# Mutating a nanobody against an Actinoplanes YbaB/EbfC protein

The target is a YbaB/EbfC DNA-binding family protein from Actinoplanes.

Target sequence: MPQDPDDLLIDWQQRVGQQTEASRELSHRMQQVNGSAESPDGDVVVTVDHAGGLSSLTLADEAMRLYPEELAELIMATNRRAQSRLSEEMGELVKGMFGSDSATTSFIAGTYAEQFPASEDDEREGRGR

Starting nanobody (VHH), numbered sequentially along the chain: QVQLVETGGGLVQAGGSLRLSCAASGNSFSLYNMGWYRQAPGKQRELVAAISRKGRTLYADSVQGRFTISRDNAKNAVYLQMNSLTPEDTAVYFCNAIRGPVEFIGSDNDYWGQGTQVTVSS

Folding the sequences together gives this model.
């Protein structure tokens, strides 16, 4: 729990809590963001957490009628779309907090876009929401 | 998980240079965004520089043009080259690794080093 104040060792819990209020609020808001997508027929639904990790996978009965390779491809495609949606949501969050012109916005939004790129179709059509 | 150790701190005259190194142990270094933070006595910790897993960088305004962050995924290391140092750069410098963007602080998945002291004399 809390370290003895006379301890010469650095208290890592206290170090984390010494960030500015804006940075702490940013971290908290980002942790609440997720991405979600579904396959065209809605048979596969994927949600990813703020780091892009799979947090939920739902398969309708109809999905289970696909051949295994087809189902795997559909799940992977749906996961990529969920991750793309996460990147979009993260970009909107940081723009709202820091403005579109800030270096912080560019870094965070760019970092998410590097990690979770939009598909060519999603990018061109603009309907990846 | 990852453990981080900073080296390269010390005493330097104003106008001088130092290069900080942060060695990571553990798996998956290439999956982390990395950053350098600093904390002067009585002040809050502040971001100095950040580098994404793909090499995108961000610098605090106060160090832009003087400091350079870089990473070497083969050596599991991140570096901070500090040039044109001034007494205002005096602080303990910390290396940080997170799975998300480096502005993402306070996550249970954050990893921090123990820090290395940099002292710039006038």

All structures and changes in binding described here are predictions, not measurements.

## Design 1: R56L

In the binder's CDR2, R56 lies against target F107 and G110 and forms a salt bridge with E114. If R56L were made, binding would probably improve over the starting sequence, so this design becomes the baseline.

L56 touches all three residues without the charge. The binder shifts, its R53 and K54 gaining hydrogen bonds to target Q115 and E114, while V102 replaces P101 against target T111. Leucine plausibly suits the nonpolar surface formed by a phenylalanine and a glycine.

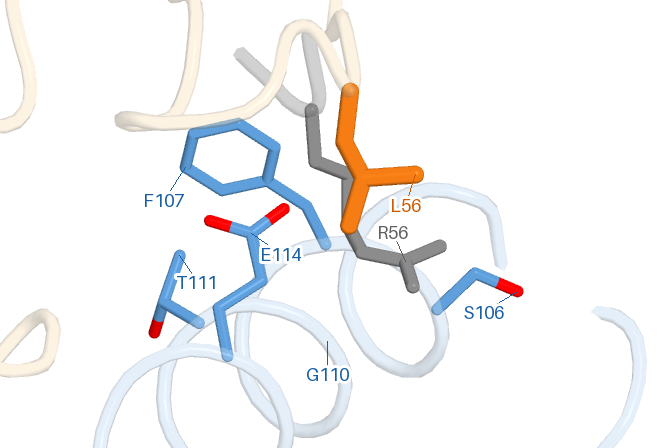
R56L beside target F107, G110 and E114, with the old side chain gray, the new one orange and target residues blue. Throughout, dashed lines are the polar contacts of just the one model drawn; the discussion ignores those that don't recur across predictions.

## Design 2: T57Y+G100E+F104S

Binder T57 and G100 only graze target F107 and Q115, respectively, whereas F104 in CDR3 rests on target S23, L26 and S27. Following these mutations, the complex is predicted to be far less stable, and the baseline stands.

No reliable pose emerges. Trading a phenyl ring for serine may remove a hydrophobic anchor, although the two enlarged side chains could also interfere.

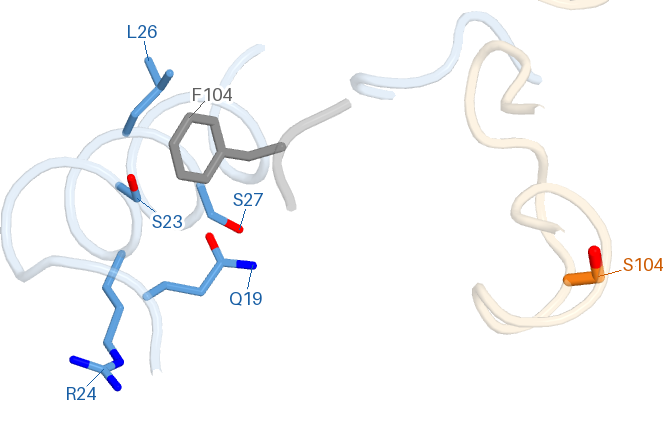
F104S overlaid on the earlier pose, near target S23, L26 and S27.

## Design 3: S52T+G106P

Binder S52, in CDR2, touches target F107 and hydrogen-bonds to E114; G106, in CDR3, has no lasting contact. The double mutant likely binds far more loosely than the baseline and is dropped.

Its placement is uncertain. Threonine's extra methyl group may crowd a closely fitted hydrogen bond, but this design cannot separate the two mutations.

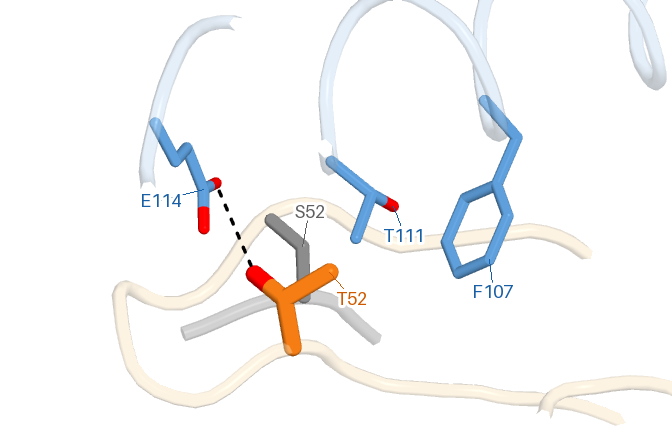
S52T beside target F107, T111 and E114.

## Design 4: L56G+L58F

Binder L56 covers target F107, G110 and E114, and its CDR2 neighbor L58 meets target A103 and F107. If both are replaced in this way, binding is likely to be much poorer, so the leucines stay.

The binder finds no convincing position. Glycine presumably strips away nonpolar contact and loosens the loop, which a larger ring nearby may not offset.

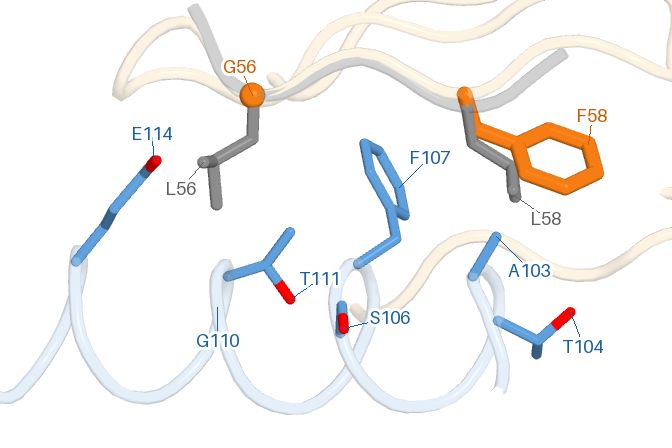
L56G+L58F overlaid on the earlier pose, near target A103, F107, G110 and E114.

## Design 5: I105V+G106P

Neither I105 nor G106 in the binder's CDR3 touches the target consistently. If this pair of mutations were made, binding would probably improve, and both enter the baseline.

In a shifted pose, V105 meets target S27 and P106 meets target L9. Binder F104 gains target I108, while L56 leaves target E114. Proline may stiffen the loop in a useful shape, though valine could contribute too. Its acceptance here points to S52T as the likelier problem in design 3.

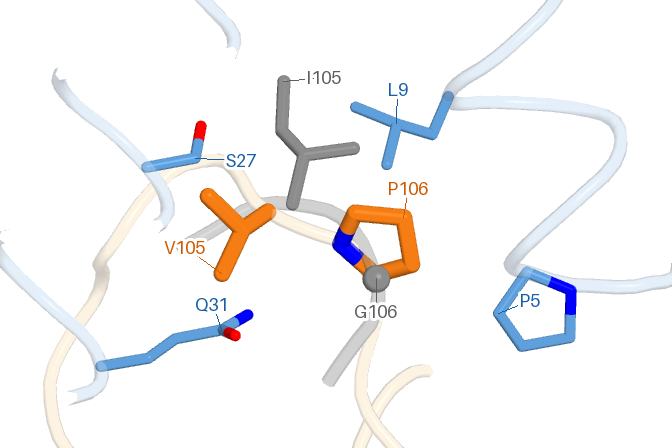
I105V+G106P near target L9, S27 and Q31, with the old binder overlaid on the new pose.

## Design 6: A50N+R53S+P106V

Binder A50 sits against target F107, R53 hydrogen-bonds to the backbone of target E114, and P106 touches target L9. Following the three mutations, the modelled complex is much less stable, and none is kept.

N50 still meets F107 and S53 bonds to E114, but the pose moves, V106 has no stable partner, and binder V102 loses its backbone hydrogen bond to target T111. A polar amide beside the aromatic ring and a more flexible CDR3 are both possible causes.

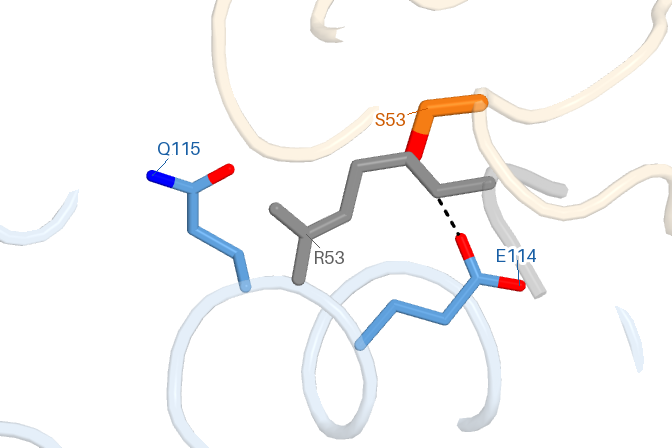
R53S beside target E114 and Q115.

## Design 7: S52R+T57I+G100A

Binder S52 engages target F107 and E114, while T57 and G100 brush target F107 and Q115. This variant is expected to bind far more weakly than the baseline, which is retained.

No dependable pose results. Arginine could in principle pair with E114, but it may be too long for the space serine occupies. The other mutations may share the cost.

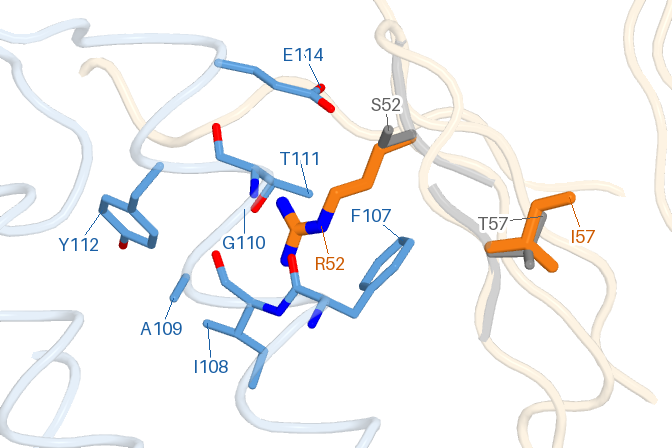
S52R+T57I overlaid on the earlier pose, near target F107, T111 and E114.

## Design 8: A50S+S107Y

Binder A50, at the start of CDR2, contacts target F107; binder S107, in CDR3, has no regular partner. If these mutations are made, binding is likely to be poorer, and the baseline is unchanged.

Y107 gains a hydrogen bond to target S27, and S50 still touches target F107. As the pose shifts, however, binder S52 leaves that ring, and K54 and V102 lose backbone hydrogen bonds to target E114 and T111. The new bond apparently does not repay these losses.

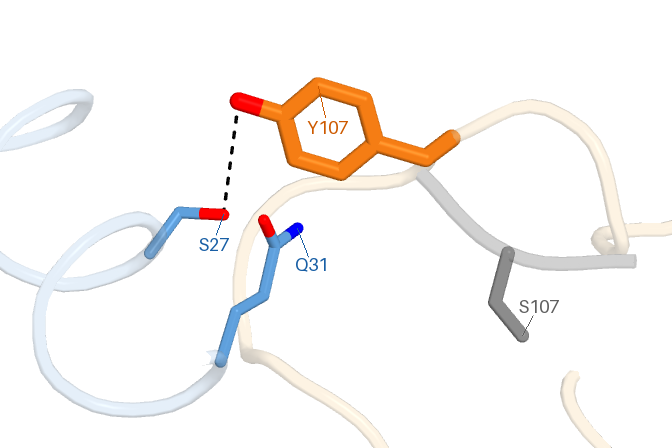
S107Y beside target S27 and Q31.

## Design 9: L56S+V105P+P106G

Binder L56 rests on target F107 and G110, V105 on target S27, and P106 on target L9. If these substitutions were made, binding would probably be severely compromised, so they are discarded.

The new contacts cannot be assigned. Serine offers less hydrophobic surface than leucine, and moving the proline one place earlier may reshape CDR3; either could matter.

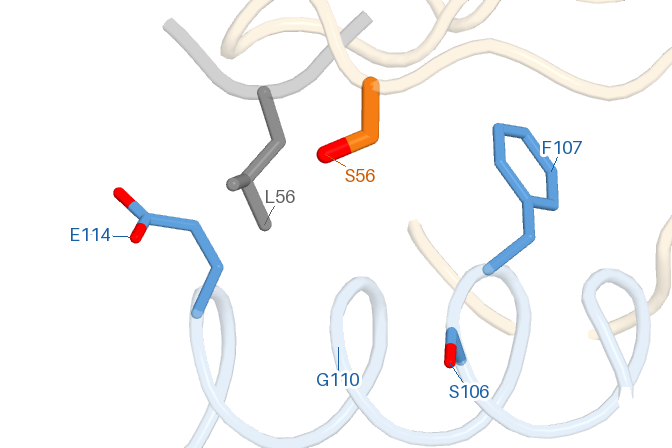
L56S beside target F107, G110 and E114.

## Design 10: S52G+P101L

Binder S52 contacts target F107 and E114, and P101 in CDR3 nestles against target Y112, Q115 and F116. Following this pair of mutations, the computed complex is far less stable, and the baseline holds.

The binding geometry is unresolved. Glycine lacks serine's hydrogen-bonding hydroxyl, while leucine gives up a rigid ring suited to aromatic neighbors, so both loops may suffer.

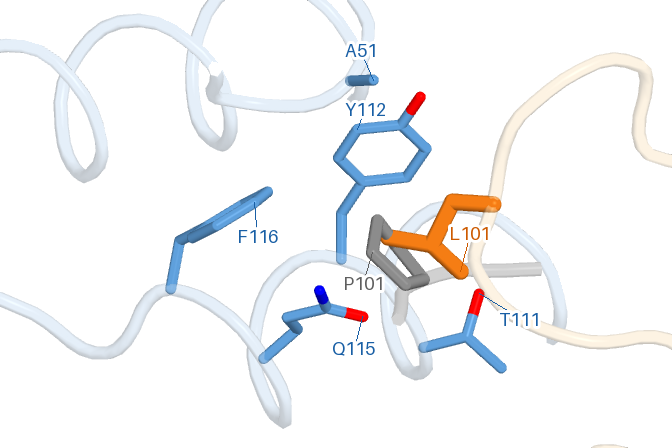
P101L among target Y112, Q115 and F116.

## Design 11: S52Q+K54M

In CDR2, S52 touches target F107 and bonds to E114, while K54 leans on that glutamate and makes a backbone hydrogen bond with it. The mutant is likely a much looser binder than the baseline and is set aside.

No trustworthy pose is found. Glutamine may overshoot the position of serine's hydroxyl, and methionine removes a positive charge near E114.

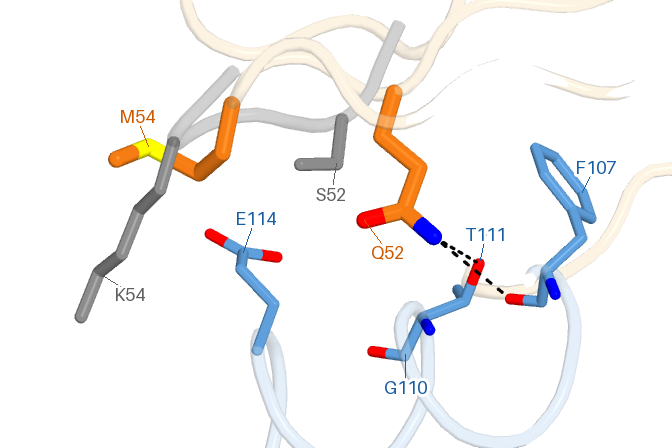
S52Q+K54M beside target F107, T111 and E114.

## Design 12: T57V+L58P+P101L

Binder T57 skims target F107, L58 covers target A103, T104 and F107, and P101 meets target Y112, Q115 and F116. If all three mutations are made, binding is likely to be far poorer, so none carries forward.

The complex has no well-defined arrangement. Proline could distort the strand at position 58, and P101L recurs from design 10, though neither is tested alone.

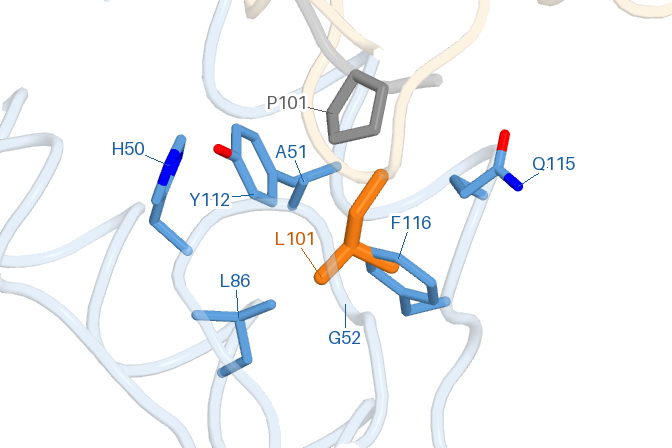
P101L overlaid on the earlier pose, near target Y112, Q115 and F116.

## Design 13: V102S+E103I

In CDR3, V102 touches target F107 and T111, with a backbone hydrogen bond to the latter. Binder E103 lies against target M30 and Y112 and hydrogen-bonds to H50 and Y112. If V102S+E103I were made, binding would probably improve, making this the new baseline.

The pose rearranges: S102 meets target Y112, while I103 reaches target F107 and forms a backbone hydrogen bond with R15. Binder P101 gains target A51 and a backbone bond to T111, and framework Q44 meets target Q18. The pair may let the loop seat better, with isoleucine taking over the hydrophobic contact with F107.

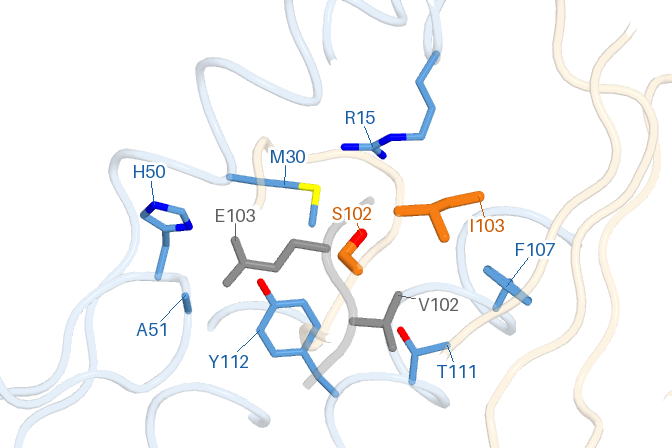
V102S+E103I among target R15, M30, H50, F107, T111 and Y112.

## Design 14: N33I+I98V+D110A

Binder N33, in CDR1, lightly touches target T111. In CDR3, I98 grazes target R15 and D110 forms a salt bridge with it. Following these mutations, the complex is predicted to be more stable, and all three join the baseline.

I33 now sits against T111. V98 and A110 make no lasting contact, and binder P106 and W112 lose target W12 and R15, respectively. Nonpolar packing at position 33 may outweigh these losses, although its contribution is not isolated.

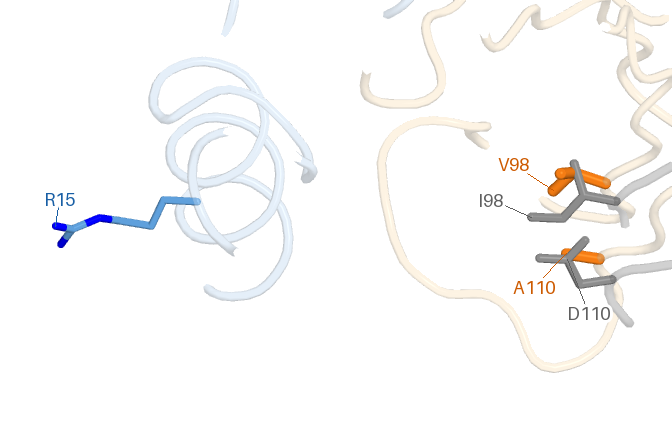
I98V+D110A beside target R15.

## Design 15: G100H+S102W

Binder G100 brushes target Q115, and S102 rests on target Y112. This variant likely binds far more loosely than the baseline and is not adopted.

H100 remains marginal, and W102 only skims target M30. The shifted binder gains some packing elsewhere, but R53 loses its bond to target Q115, and P101 loses target A51 and its bond to T111. The added bulk probably displaces CDR3.

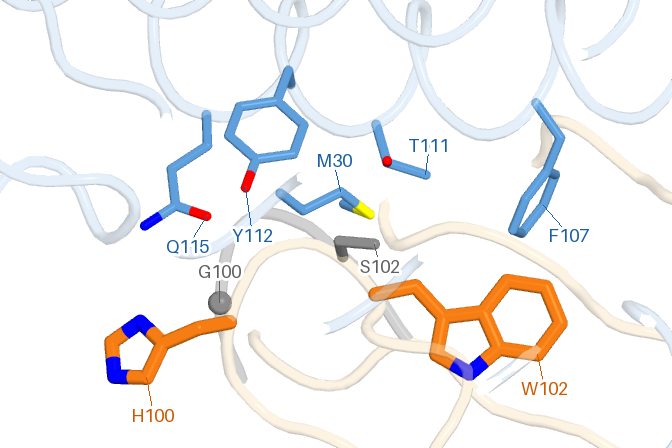
G100H+S102W near target M30, Y112 and Q115.

## Design 16: R53A

Binder R53 makes a backbone hydrogen bond with target E114 and another hydrogen bond with Q115. If R53A is made, binding is likely to be comparable, and the baseline keeps arginine.

A53 preserves the backbone bond but not the link to Q115, while binder I33 gains target F107. The long side chain therefore seems dispensable here.

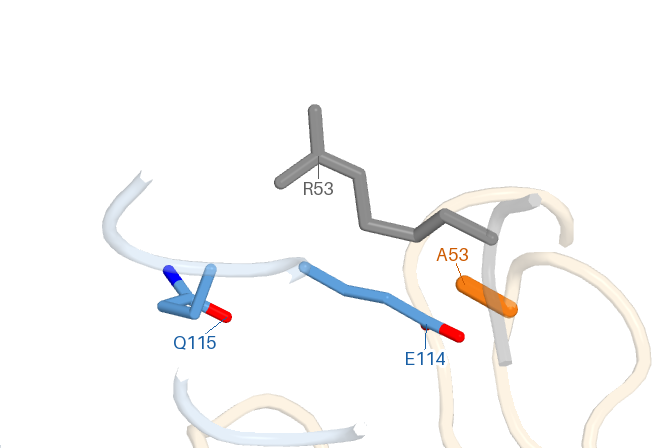
R53A beside target E114 and Q115.

## Design 17: P101N+S102R+V105I

Binder P101 contacts target A51, Y112, Q115 and F116, with a backbone bond to T111. Binder S102 meets target Y112, and V105 meets target M30, Q31 and H50. If these mutations were made, binding would probably be badly compromised, so the baseline remains.

N101 touches Y112 and hydrogen-bonds to Q115 but loses A51, T111 and F116. R102 scarcely reaches target A51, while I105 keeps valine's partners. Binder R53 and P106 lose target Q115 and Q31, respectively. Reduced packing at positions 101 and 102 seems the likeliest cause.

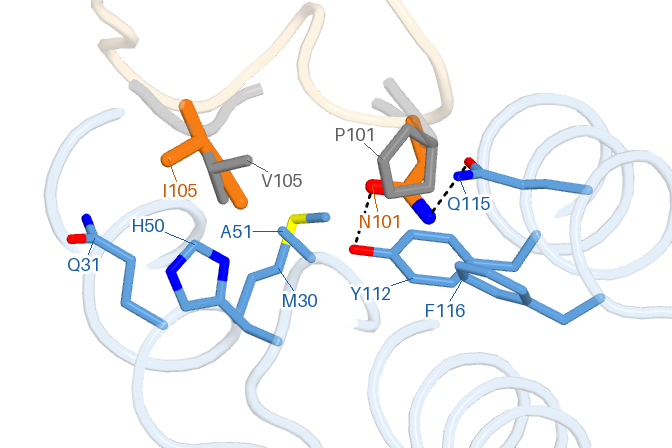
P101N+V105I among target M30, Q31, H50, Y112, Q115 and F116.

## Design 18: L56Y+L58F

Binder L56 lies on target F107 and G110, and L58 on target A103 and F107. Following the change to two aromatic residues, the modelled complex is less stable, and both leucines are retained.

Y56 only grazes target F107 and E114, while F58 meets target T104 and F107. Binder R53 gains a salt bridge to E114, but I103 loses F107. The larger rings seem to fit this helix less closely than leucines do.

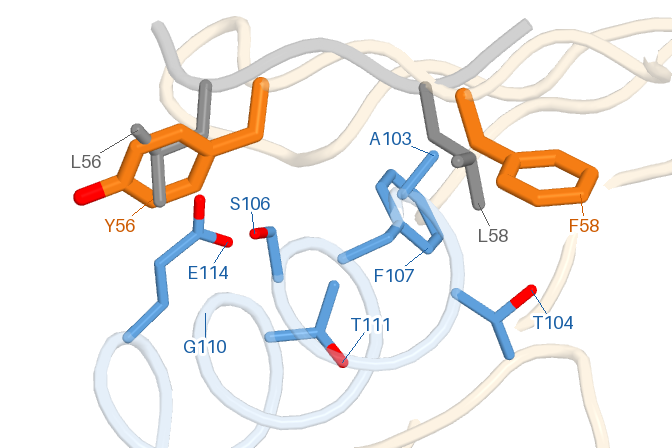
L56Y+L58F along target A103, T104, F107, G110 and E114.

## The final design and what the target favors

Design 14 is the best overall, carrying N33I+R56L+I98V+V102S+E103I+I105V+G106P+D110A. It is predicted to bind far better than the starting nanobody, and its interface is modelled with confidence.

Final sequence: QVQLVETGGGLVQAGGSLRLSCAASGNSFSLYIMGWYRQAPGKQRELVAAISRKGLTLYADSVQGRFTISRDNAKNAVYLQMNSLTPEDTAVYFCNAVRGPSIFVPSDNAYWGQGTQVTVSS

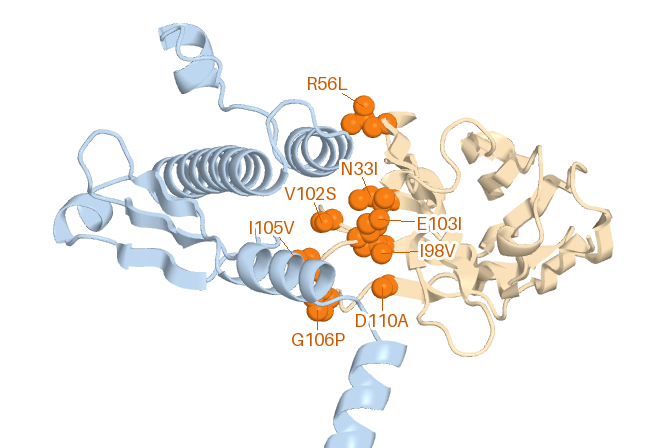
The final complex, with the target pale blue, the binder pale orange and side chains that differ from the start as orange spheres.

The predictions favor compact nonpolar side chains along the target helix bearing F107. Binder A50, L56, L58 and I103 gather around that ring, and I33 covers target T111. Beside them, the small hydroxyl-bearing S52 bonds to target E114, as does the backbone at binder position 53, where alanine serves about as well as arginine.

In CDR3, the favored arrangement places a rigid P101 against target A51, Y112, Q115 and F116, followed by a small S102. Aromatic F104 spans target L26, M30, F107 and I108, while binder V105 and P106 lie around target Q31.

The predictions discourage replacing binder S52, P101 or F104, putting polar residues at 50 or bulky ones at 102, and shrinking L56 or making both CDR2 leucines aromatic. These cautions come from combined mutations, so individual blame is uncertain. Salt bridges to target E114 and R15 appear expendable: close nonpolar fit that preserves the hydrogen bonds to this helix seems to count for more.